# A nanobody against a MazG domain from Erysipelothrix urinaevulpis

The surface this nanobody covered was mostly helical, with a patch of aromatic and methionine side chains lying beside a strip of glutamates and aspartates. It belongs to a MazG nucleotide pyrophosphohydrolase domain-containing protein from Erysipelothrix urinaevulpis. All the structures and binding outcomes described here were computed, and none was measured.

Target sequence: MMNNTIEIIQSMREKFGWDQTDSIPFLIDALHEEVLELKESLNEFDQAFQDELADVLMYAISIAIDKGYDIEKIIYEKAKKVEKREY

Starting nanobody: QVQLVESGGGLVQAGDSLRLSCAASGRTLILQLIAWFRQAPGKEREFVAAIDWRGGSTYYADSVRGRFTISKDNAKNTVNLRMNSLKSEDTAIYYCAAMKPFAEFDPPNEENYKYWGQGTQVTVSS

Predicted structure:
């Protein structure tokens, strides 16, 4: 599932050249603006909220892709630190 | 939120030129396309032209290709529509609209544009 999501996002970015043009600082700034859009979409239709949430996830995942992080691994390890039990 | 404000409309004669401007403000980093649509009385709104906000690629409806030029001024966060050789059928309210990344990329489809200006009237006489 995560590998397919990563492939979808990266394929889309490559189609528009964004994988070459977008720096990490740019992606962080765009993510920040999108989080504000997501917050405001609480007052809109549910489809608008879903769309903004997808955009937020796409920017965050793009940062992880460009950093070379294993997204599932970093989440798993952080969740274990927050929890007192292993899964 | 993105705000779009159109300006430059007016009354002109057939054959004249006119320049419309669309000023974008707010969260503009998250924009992909800015486009012009127009709506004549009694007709459906139709696509006129679009420009890729980040990359500069342009797209035109067949009815305006060769007569209209869309451009952007990054320093001013504006998109301009230069309309040459105006005809009476160009009479319409012209709307500026903006599309975000990750929407379906179909520049003529108004459903893909989230933010809209209030419009500016262009009237081309005789």
């Amino acid at each position: 599932m995560m590998n397919n999501t990563i492939e979808i996002i990266q394929s889309m970015r490559e189609k528009f050249g964004w994988d070459q043009t977008d720096s990490i600082p740019f992606l962080i700034d765009a993510l920040h603006e999108e989080v504000l859009e997501l917050k405001e979409s609480l007052n809109e239709f549910d489809q608008a909220f879903q769309d903004e949430l997808a955009d937020v996830l796409m920017y965050a995942i793009s940062i992880a892709i460009d950093k070379g992080y294993d997204i599932e691994k970093i989440i798993y390890e952080k969740a274990k630190k927050v929890e007192k039990r292993e899964y | 939120q993105v705000q779009l404000v159109e300006s430059g409309g007016g009354l002109v004669q057939a054959g004249d030129s006119l320049r419309l401007s669309c000023a974008a403000s707010g969260r503009t980093l998250i924009l992909q396309l800015i486009a012009w649509f127009r709506q004549a009385p009694g007709k459906e709104r139709e696509f006129v032209a679009a420009i890729d906000w980040r990359g500069g690629s342009t797209y035109y409806a067949d009815s305006v290709r060769g007569r209209f030029t869309i451009s952007k001024d990054n320093a001013k966060n504006t998109v301009n529509l230069r309309m040459n050789s105006l005809k009476s059928e160009d009479t319409a309210i012209y709307y500026c609209a903006a599309m975000k990344p990750f929407a379906e990329f179909d520049p003529p489809n108004e459903e893909n544009y989230k933010y809209w200006g209030q419009g500016t009237q262009v009237t081309v006489s005789s």

Residues are numbered sequentially along each chain, without an antibody numbering scheme. In the starting model, the nanobody's CDR1 lay along the target's helix from Phe26 to Glu40. Arg54 of CDR2 reached the target's Asp22, while CDR3 brought Phe102 to the aromatic patch and Lys100 and Lys114 to the acidic strip. Each mutant was made from the baseline, the best design up to that point, and ranked against it for predicted binding.

## CDR2 and the aromatic patch

The first mutant, with glycine in place of Arg54 and tyrosine in place of Phe102, ranked lower. Arg54 had formed a salt bridge with the target's Asp22 and rested against Trp18 and Phe26. Phe102 had sat among the target's Met12, Trp18, Asp55, Met58 and Tyr59. The mutant could not be placed reliably, and either the lost charge pair or the new hydroxyl in a largely nonpolar site could have been responsible.

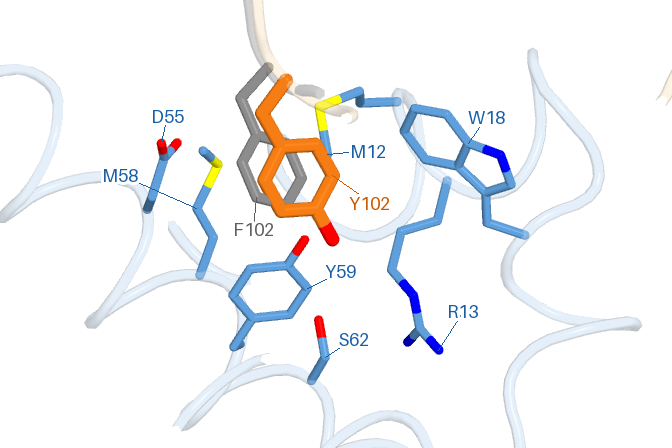
Tyrosine in place of Phe102 near the target's Met12, Trp18, Met58 and Tyr59, with the old side chain gray, the new one orange and target residues blue. Throughout, dashed lines are the polar contacts of just the one model drawn; the text counts only contacts that most of the models share.

Leucine in place of Arg54, with arginine in place of both Phe102 and Tyr115, also ranked lower. No dependable binding mode emerged. Leucine could not pair with the target's Asp22, and the tyrosine that had hydrogen-bonded to its Glu37 was gone. At binder position 102, a charge may have been a poor exchange for a ring.

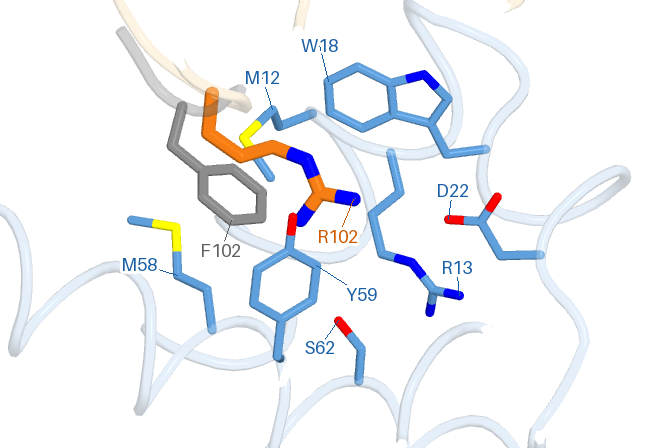
Arginine in place of Phe102, laid onto the earlier pose, with the target's Met12, Trp18, Met58 and Tyr59.

A mutant with threonine in place of Arg54, tyrosine in place of Phe102 and phenylalanine in place of Tyr115 ranked lower, and its position was uncertain. Phenylalanine lacked the hydroxyl for bonding to the target's Glu37. Since every mutant so far had altered both Arg54 and Phe102 of the binder, their contributions could not be separated.

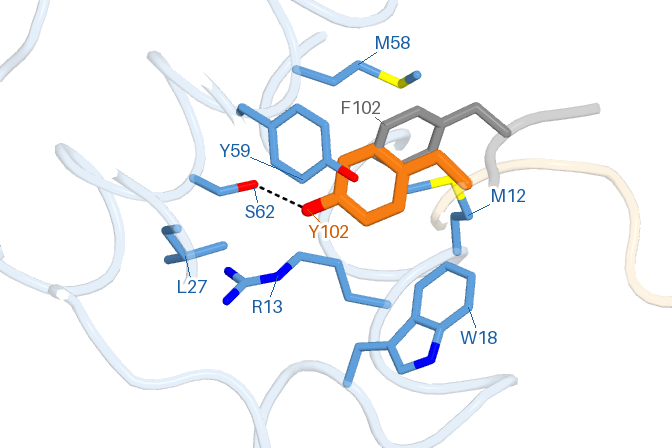
Tyrosine in place of Phe102, shown with the target's Trp18, Leu27, Met58 and Tyr59.

## The acidic helix and the CDR3 pocket

Aspartate in place of Arg27 and asparagine in place of Thr28 gave a lower-ranking design. Arg27 had stretched along the target's Glu33 and Leu36 and made salt bridges with Glu37 and Glu40, whereas Thr28 only grazed Glu33. The model found no convincing arrangement, plausibly because a negative charge now faced a row of glutamates.

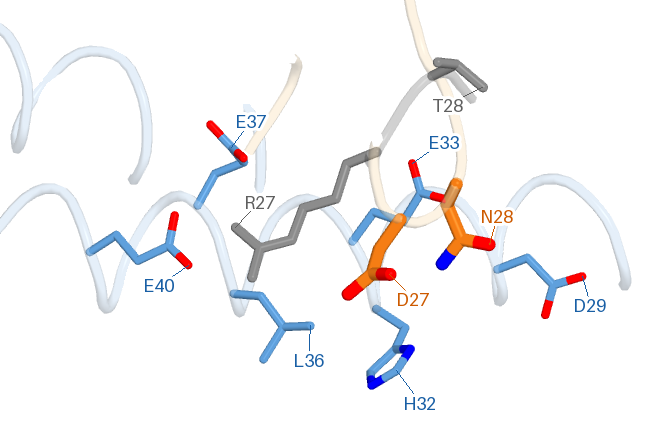
Aspartate in place of Arg27 and asparagine in place of Thr28, laid onto the earlier pose beside the target's Glu33, Leu36, Glu37 and Glu40.

With methionine in place of Thr28 and tryptophan in place of Phe102, the design ranked far higher and became the baseline. Met28, like the threonine, only brushed the target's Glu33. Trp102 kept all the phenylalanine's partners and reached further, to the target's Ile9 and Arg13. CDR1 gained contacts too, its Leu29 meeting the target's Ala30 and its Ile30 meeting Glu34 and Tyr59. A larger ring filling the pocket more completely was the likeliest explanation, although tryptophan was not tested alone.

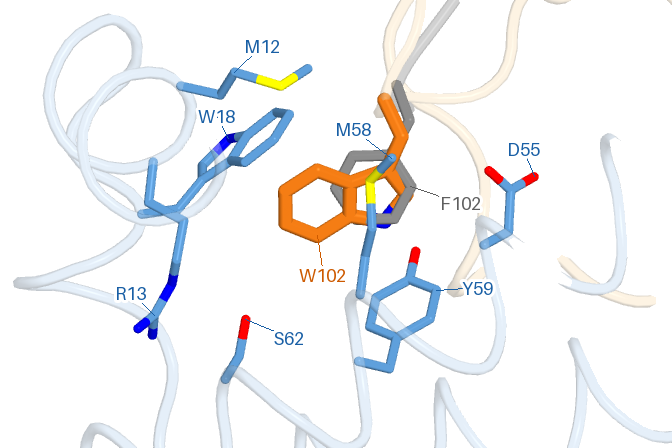
Tryptophan in place of Phe102 among the target's Met12, Arg13, Trp18, Asp55, Met58 and Tyr59.

## CDR1 and the charges around it

Histidine in place of Leu29, together with glycine in place of both Ala103 and Lys114, ranked far lower. Leu29 had lain against the target's Phe26, Asp29, Ala30 and Glu33, with a backbone hydrogen bond to Glu33. Lys114 had paired with the target's Glu37 and Glu52, and Ala103 had scarcely reached Met12. No trustworthy complex was predicted, perhaps reflecting a more polar side chain in CDR1, the missing lysine or a looser CDR3.

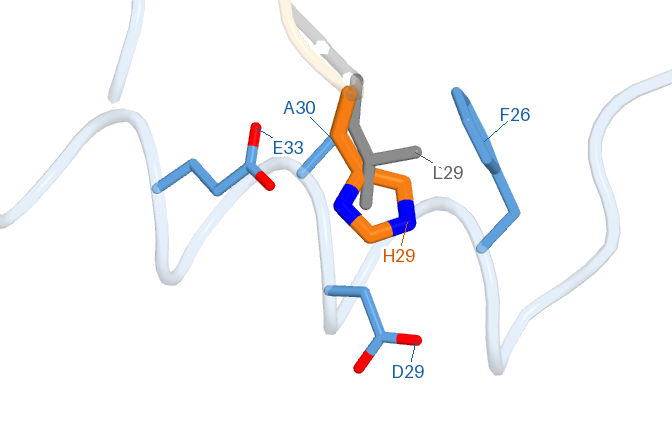
Histidine in place of Leu29, laid onto the earlier pose against the target's Phe26, Asp29, Ala30 and Glu33.

The ranking was also far lower for tyrosine in place of Ile30 and histidine in place of Lys100. Ile30 had fitted between the target's Ala30, Glu34, Glu37 and Tyr59, and Lys100 had made salt bridges with Glu34, Glu52 and Asp55. The placement was now unresolved. Histidine, shorter and mostly neutral, probably served that acidic cluster poorly, and tyrosine may have been too bulky.

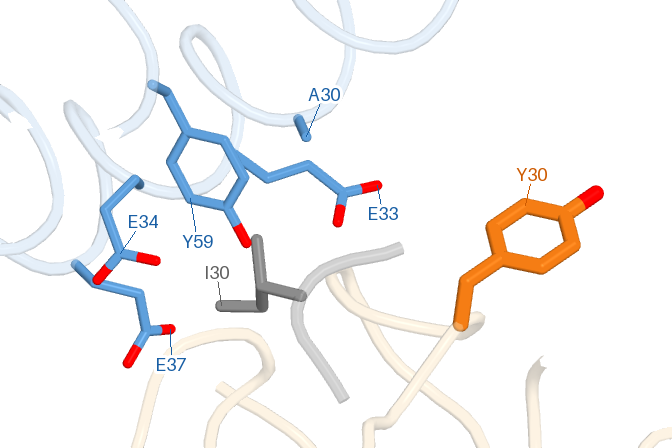
Tyrosine in place of Ile30, laid onto the earlier pose with the target's Ala30, Glu34, Glu37 and Tyr59.

Tyrosine in place of Leu29 and asparagine in place of Arg54 produced a mutant that ranked far lower, with no secure position on the target. Both original residues had touched the target's Phe26, so the pair may have disturbed that surface from two directions. Asparagine also gave up the charge that had complemented the target's Asp22.

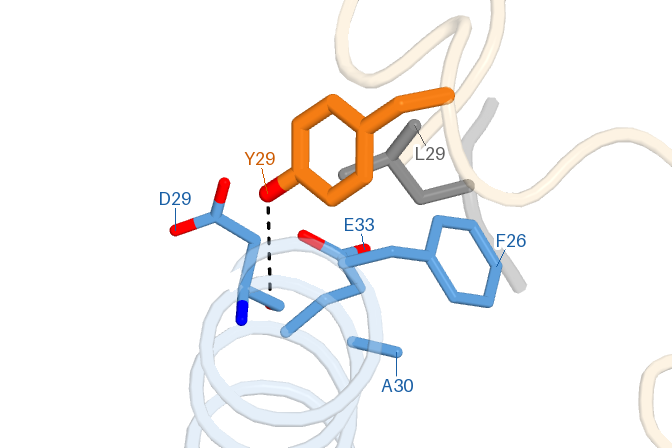
Tyrosine in place of Leu29, with the target's Phe26, Asp29, Ala30 and Glu33.

## The face around the target's Trp18 and its neighbors

Lysine in place of Pro101 and isoleucine in place of Ala103 ranked higher, and both were carried forward. The proline had touched only the target's Trp18. Lys101 kept that contact, added Tyr59 and formed a salt bridge with Asp22, while the binder's Arg54 gained a hydrogen bond to the backbone of the target's Thr21. Lysine seemed well suited here, with a hydrocarbon stem for the rings and a charged tip for the aspartate. Ile103 made no lasting contact, though an indirect contribution remained possible.

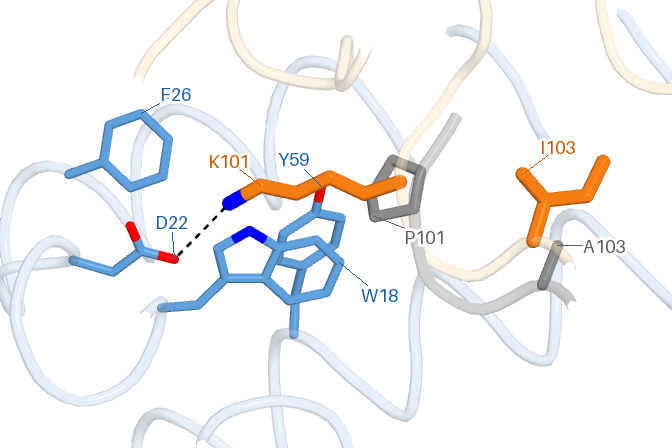
Lysine in place of Pro101 and isoleucine in place of Ala103, with the target's Trp18, Asp22, Phe26 and Tyr59.

The next mutant carried tyrosine in place of Leu29, arginine in place of Lys100 and tyrosine in place of Phe105, and it ranked far lower. Its binding mode was doubtful. Arginine preserved the charge facing the target's Glu34, Glu52 and Asp55, but with a broader head, and Tyr105 added a hydroxyl to the ring that had met the target's Phe16. Tyr29 had already appeared in a lower-ranking mutant, which made it a suspect without isolating it.

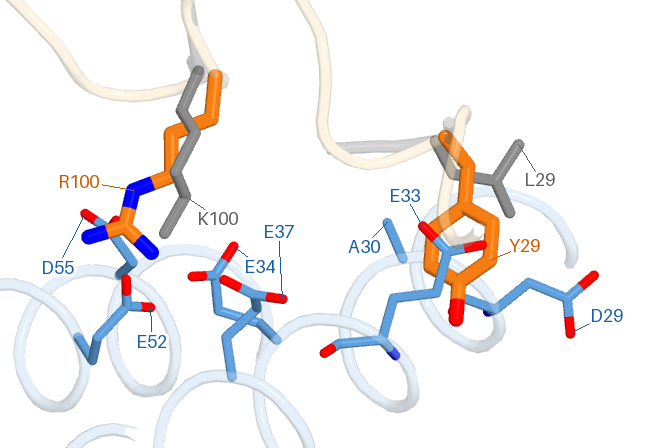
Tyrosine in place of Leu29 and arginine in place of Lys100, laid onto the earlier pose near the target's Ala30, Glu33, Glu34, Glu52 and Asp55.

Phenylalanine in place of Arg27, arginine in place of Trp102 and isoleucine in place of Phe105 ranked far lower, leaving no credible complex to inspect. The first two substitutions probably mismatched the surface, offering a ring to the target's Glu37 and Glu40 and a charge to the pocket around its Trp18 and Met58. Any effect of isoleucine beside the target's Phe16 was obscured.

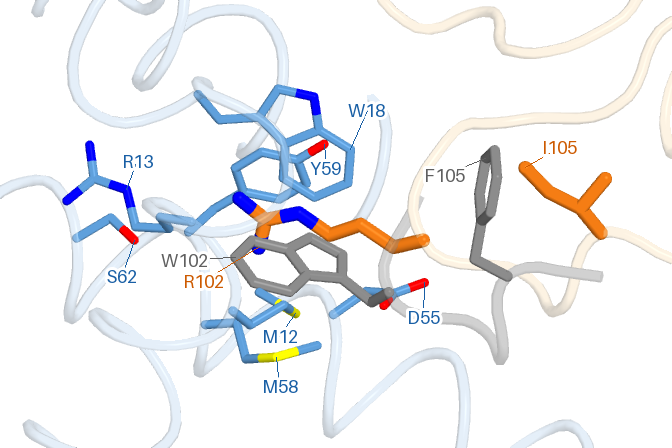
Arginine in place of Trp102 and isoleucine in place of Phe105, with the target's Met12, Trp18, Asp55, Met58 and Tyr59.

A mutant combining isoleucine in place of Leu29, methionine in place of Ile30 and arginine in place of Lys114 ranked far lower. The model could not settle on a placement, although each substitution kept its chemical class. Both CDR1 residues had made backbone hydrogen bonds to the target's Glu33, and Lys114 had bridged Glu37 and Glu52. Shape may have mattered at these sites, but the contacts did not explain so large a drop.

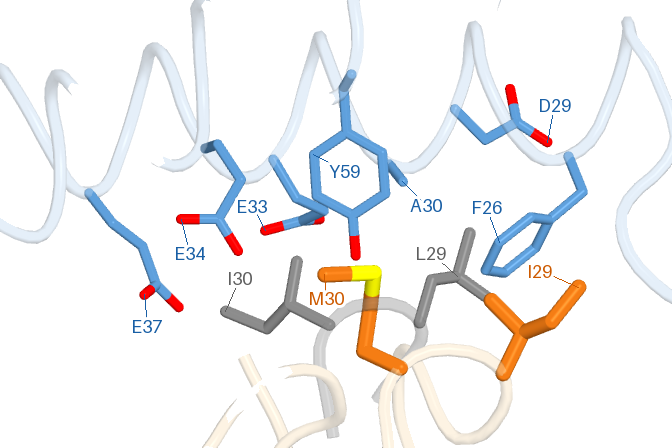
Methionine in place of Ile30 and isoleucine in place of Leu29, with the target's Phe26, Ala30, Glu33, Glu34 and Glu37.

Tryptophan in place of Leu29, tyrosine in place of Lys101 and leucine in place of Phe105 likewise ranked far lower. No reliable orientation was found. Tyrosine could not reproduce the lysine's salt bridge to the target's Asp22, and tryptophan may have crowded its Phe26 and Ala30. What leucine did beside the target's Phe16 could not be judged.

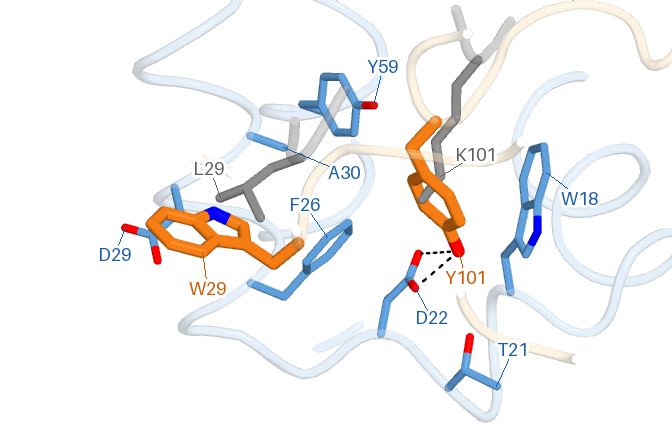
Tyrosine in place of Lys101 and tryptophan in place of Leu29, with the target's Trp18, Asp22, Phe26, Ala30 and Tyr59.

## The rim and core of the aromatic patch

Leucine in place of both Gly55 and Phe105 left the ranking about level, and the baseline stayed. Leu55 reached the target's Thr21, where glycine had made no consistent contact, and Leu105 took over the contact with Phe16. The binder's Ile30 lost touch with the target's Tyr59. Leucine thus appeared tolerated at binder position 105, pointing to the other substitutions as the cause of the preceding drop.

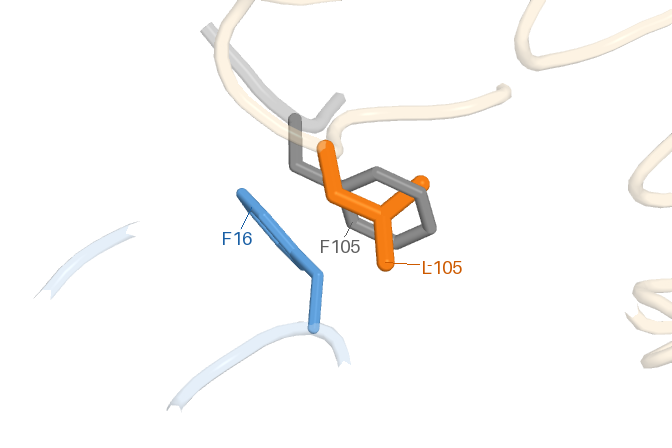
Leucine in place of Phe105 beside the target's Phe16.

With asparagine in place of Arg27 and histidine in place of Trp102, the mutant ranked far lower and could not be positioned with any certainty. Asparagine had no charge for the target's Glu37 and Glu40. Histidine, smaller and more polar than tryptophan, probably could not span the pocket from the target's Ile9 to Tyr59.

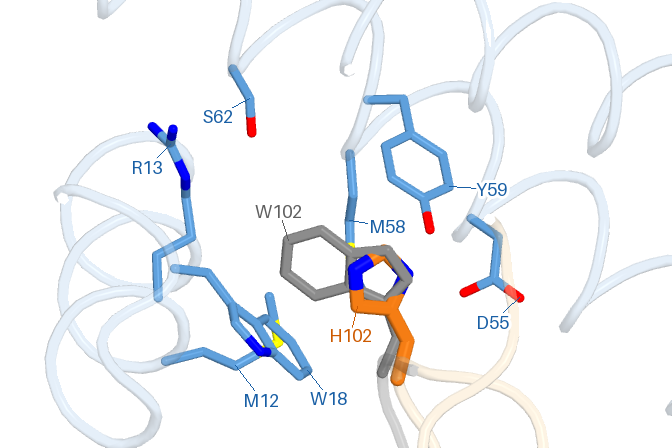
Histidine in place of Trp102 among the target's Met12, Arg13, Trp18, Met58 and Tyr59.

Valine in place of Gln32, aspartate in place of Glu104 and leucine in place of Phe105 ranked higher, making a new baseline. Val32 touched the target's Trp18 as glutamine had, but with a nonpolar side chain. Asp104 met the target's Phe16, where glutamate had made no persistent contact, and Leu105 reached both Phe16 and Trp18. The binder's Trp102 gave up its contact with the target's Met12. Smaller side chains may have fitted more closely around these rings, though no single substitution could be credited.

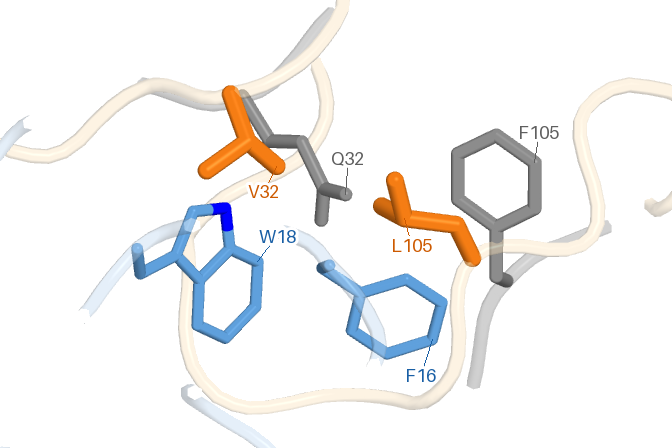
Leucine in place of Phe105 and valine in place of Gln32, with the target's Phe16 and Trp18.

Threonine in place of Met28, phenylalanine in place of Trp102 and phenylalanine in place of Leu105, all starting residues, ranked far lower. Phe102 touched the target's Met12 again but fell short of Ile9 and Arg13. Phe105 kept the target's Phe16 and lost Trp18, and Asp104 left Phe16. The binder's Ile30 regained the target's Ala30, while Thr28 remained marginal at Glu33. The result supported the case for a larger ring in the pocket, again without isolating it.

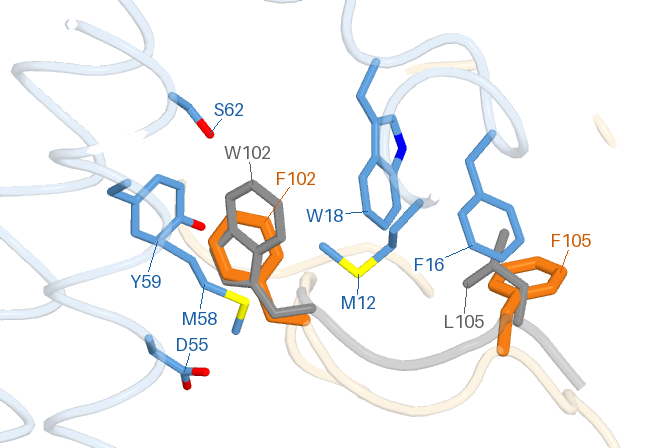
Phenylalanine in place of both Trp102 and Leu105, with the target's Met12, Phe16, Trp18, Met58 and Tyr59.

## CDR1 along the glutamates

Lysine in place of Arg27 and tyrosine in place of Ile30 ranked far lower, and no clear binding mode was predicted. Lysine kept the charge but may not have bridged the target's Glu37 and Glu40 as arginine's forked tip did. Alternatively, tyrosine may have been too large for the isoleucine's site against the target's Glu33, Glu34 and Glu37.

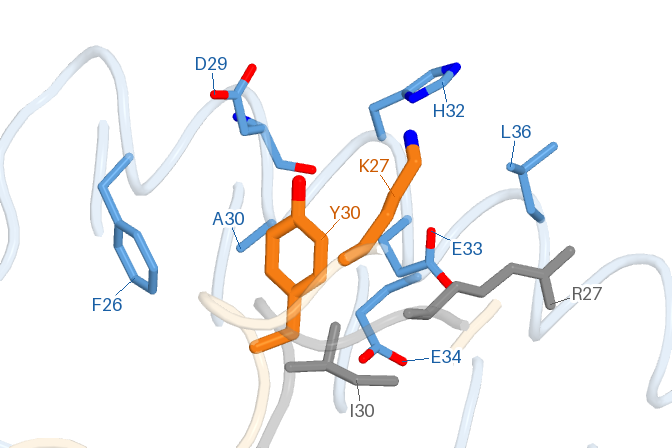
Tyrosine in place of Ile30 and lysine in place of Arg27, with the target's Ala30, Glu33, Glu34 and Leu36.

A far lower ranking followed methionine in place of Arg27 and leucine in place of Val32. The modelled position was again unreliable. Methionine could mimic the arginine's stem along the target's Leu36 but could not make its salt bridges, and leucine added bulk beside the target's Trp18. Either change could have contributed.

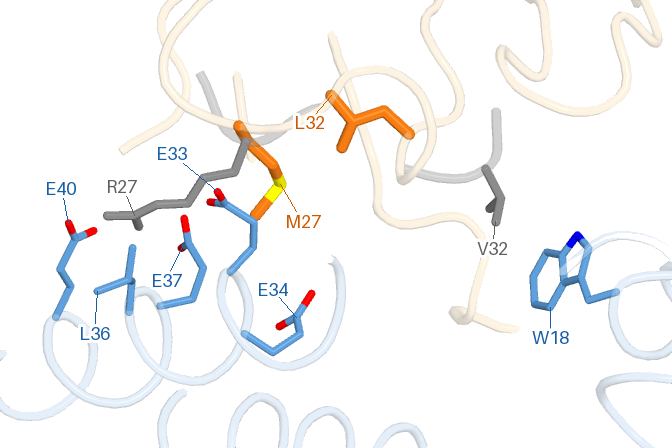
Methionine in place of Arg27 and leucine in place of Val32, with the target's Trp18, Leu36, Glu37 and Glu40.

## What this surface favored

The best design carried Met28, Val32, Lys101, Trp102, Ile103, Asp104 and Leu105. It ranked far higher than the starting nanobody, and its interface was predicted with confidence.

Final nanobody: QVQLVESGGGLVQAGDSLRLSCAASGRMLILVLIAWFRQAPGKEREFVAAIDWRGGSTYYADSVRGRFTISKDNAKNTVNLRMNSLKSEDTAIYYCAAMKKWIDLDPPNEENYKYWGQGTQVTVSS

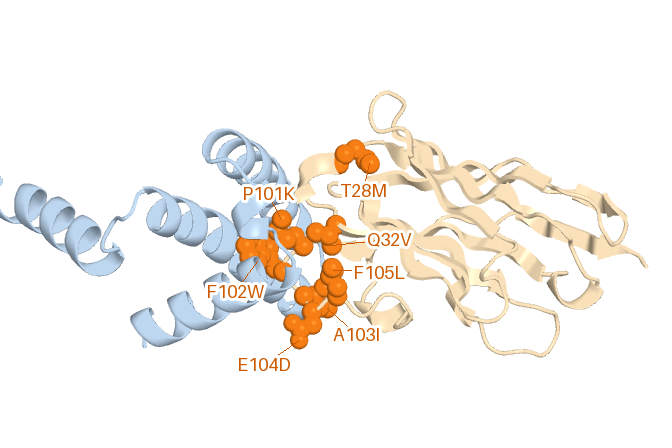
The whole final complex, with the target pale blue, the binder pale orange and side chains that differ from the start as orange spheres.

The predictions favored a large, mostly nonpolar ring at binder position 102, with tryptophan reaching the target's Ile9, Arg13, Trp18, Asp55, Met58 and Tyr59. Around it they favored modest aliphatic side chains: Val32 and Leu105 against the target's Trp18 and Phe16, and Leu29 and Ile30 along the helix bearing its Glu33.

They also favored positive charges facing the target's acids. The binder's Arg27 met Glu37 and Glu40, its Lys100 met Glu34, Glu52 and Asp55, and its Lys114 met Glu52. The binder's Arg54 and Lys101 shared the target's Asp22, and its Tyr115 hydrogen-bonded to Glu37.

Because substitutions always came in groups, the warnings apply to combinations more firmly than to single residues. The predictions argued against removing those positive charges, putting rings at binder positions 29 or 30, or giving position 102 a smaller or charged side chain. Even exchanges between lysine and arginine appeared only in mutants that ranked far lower, so keeping the charge was no guarantee of keeping the predicted fit.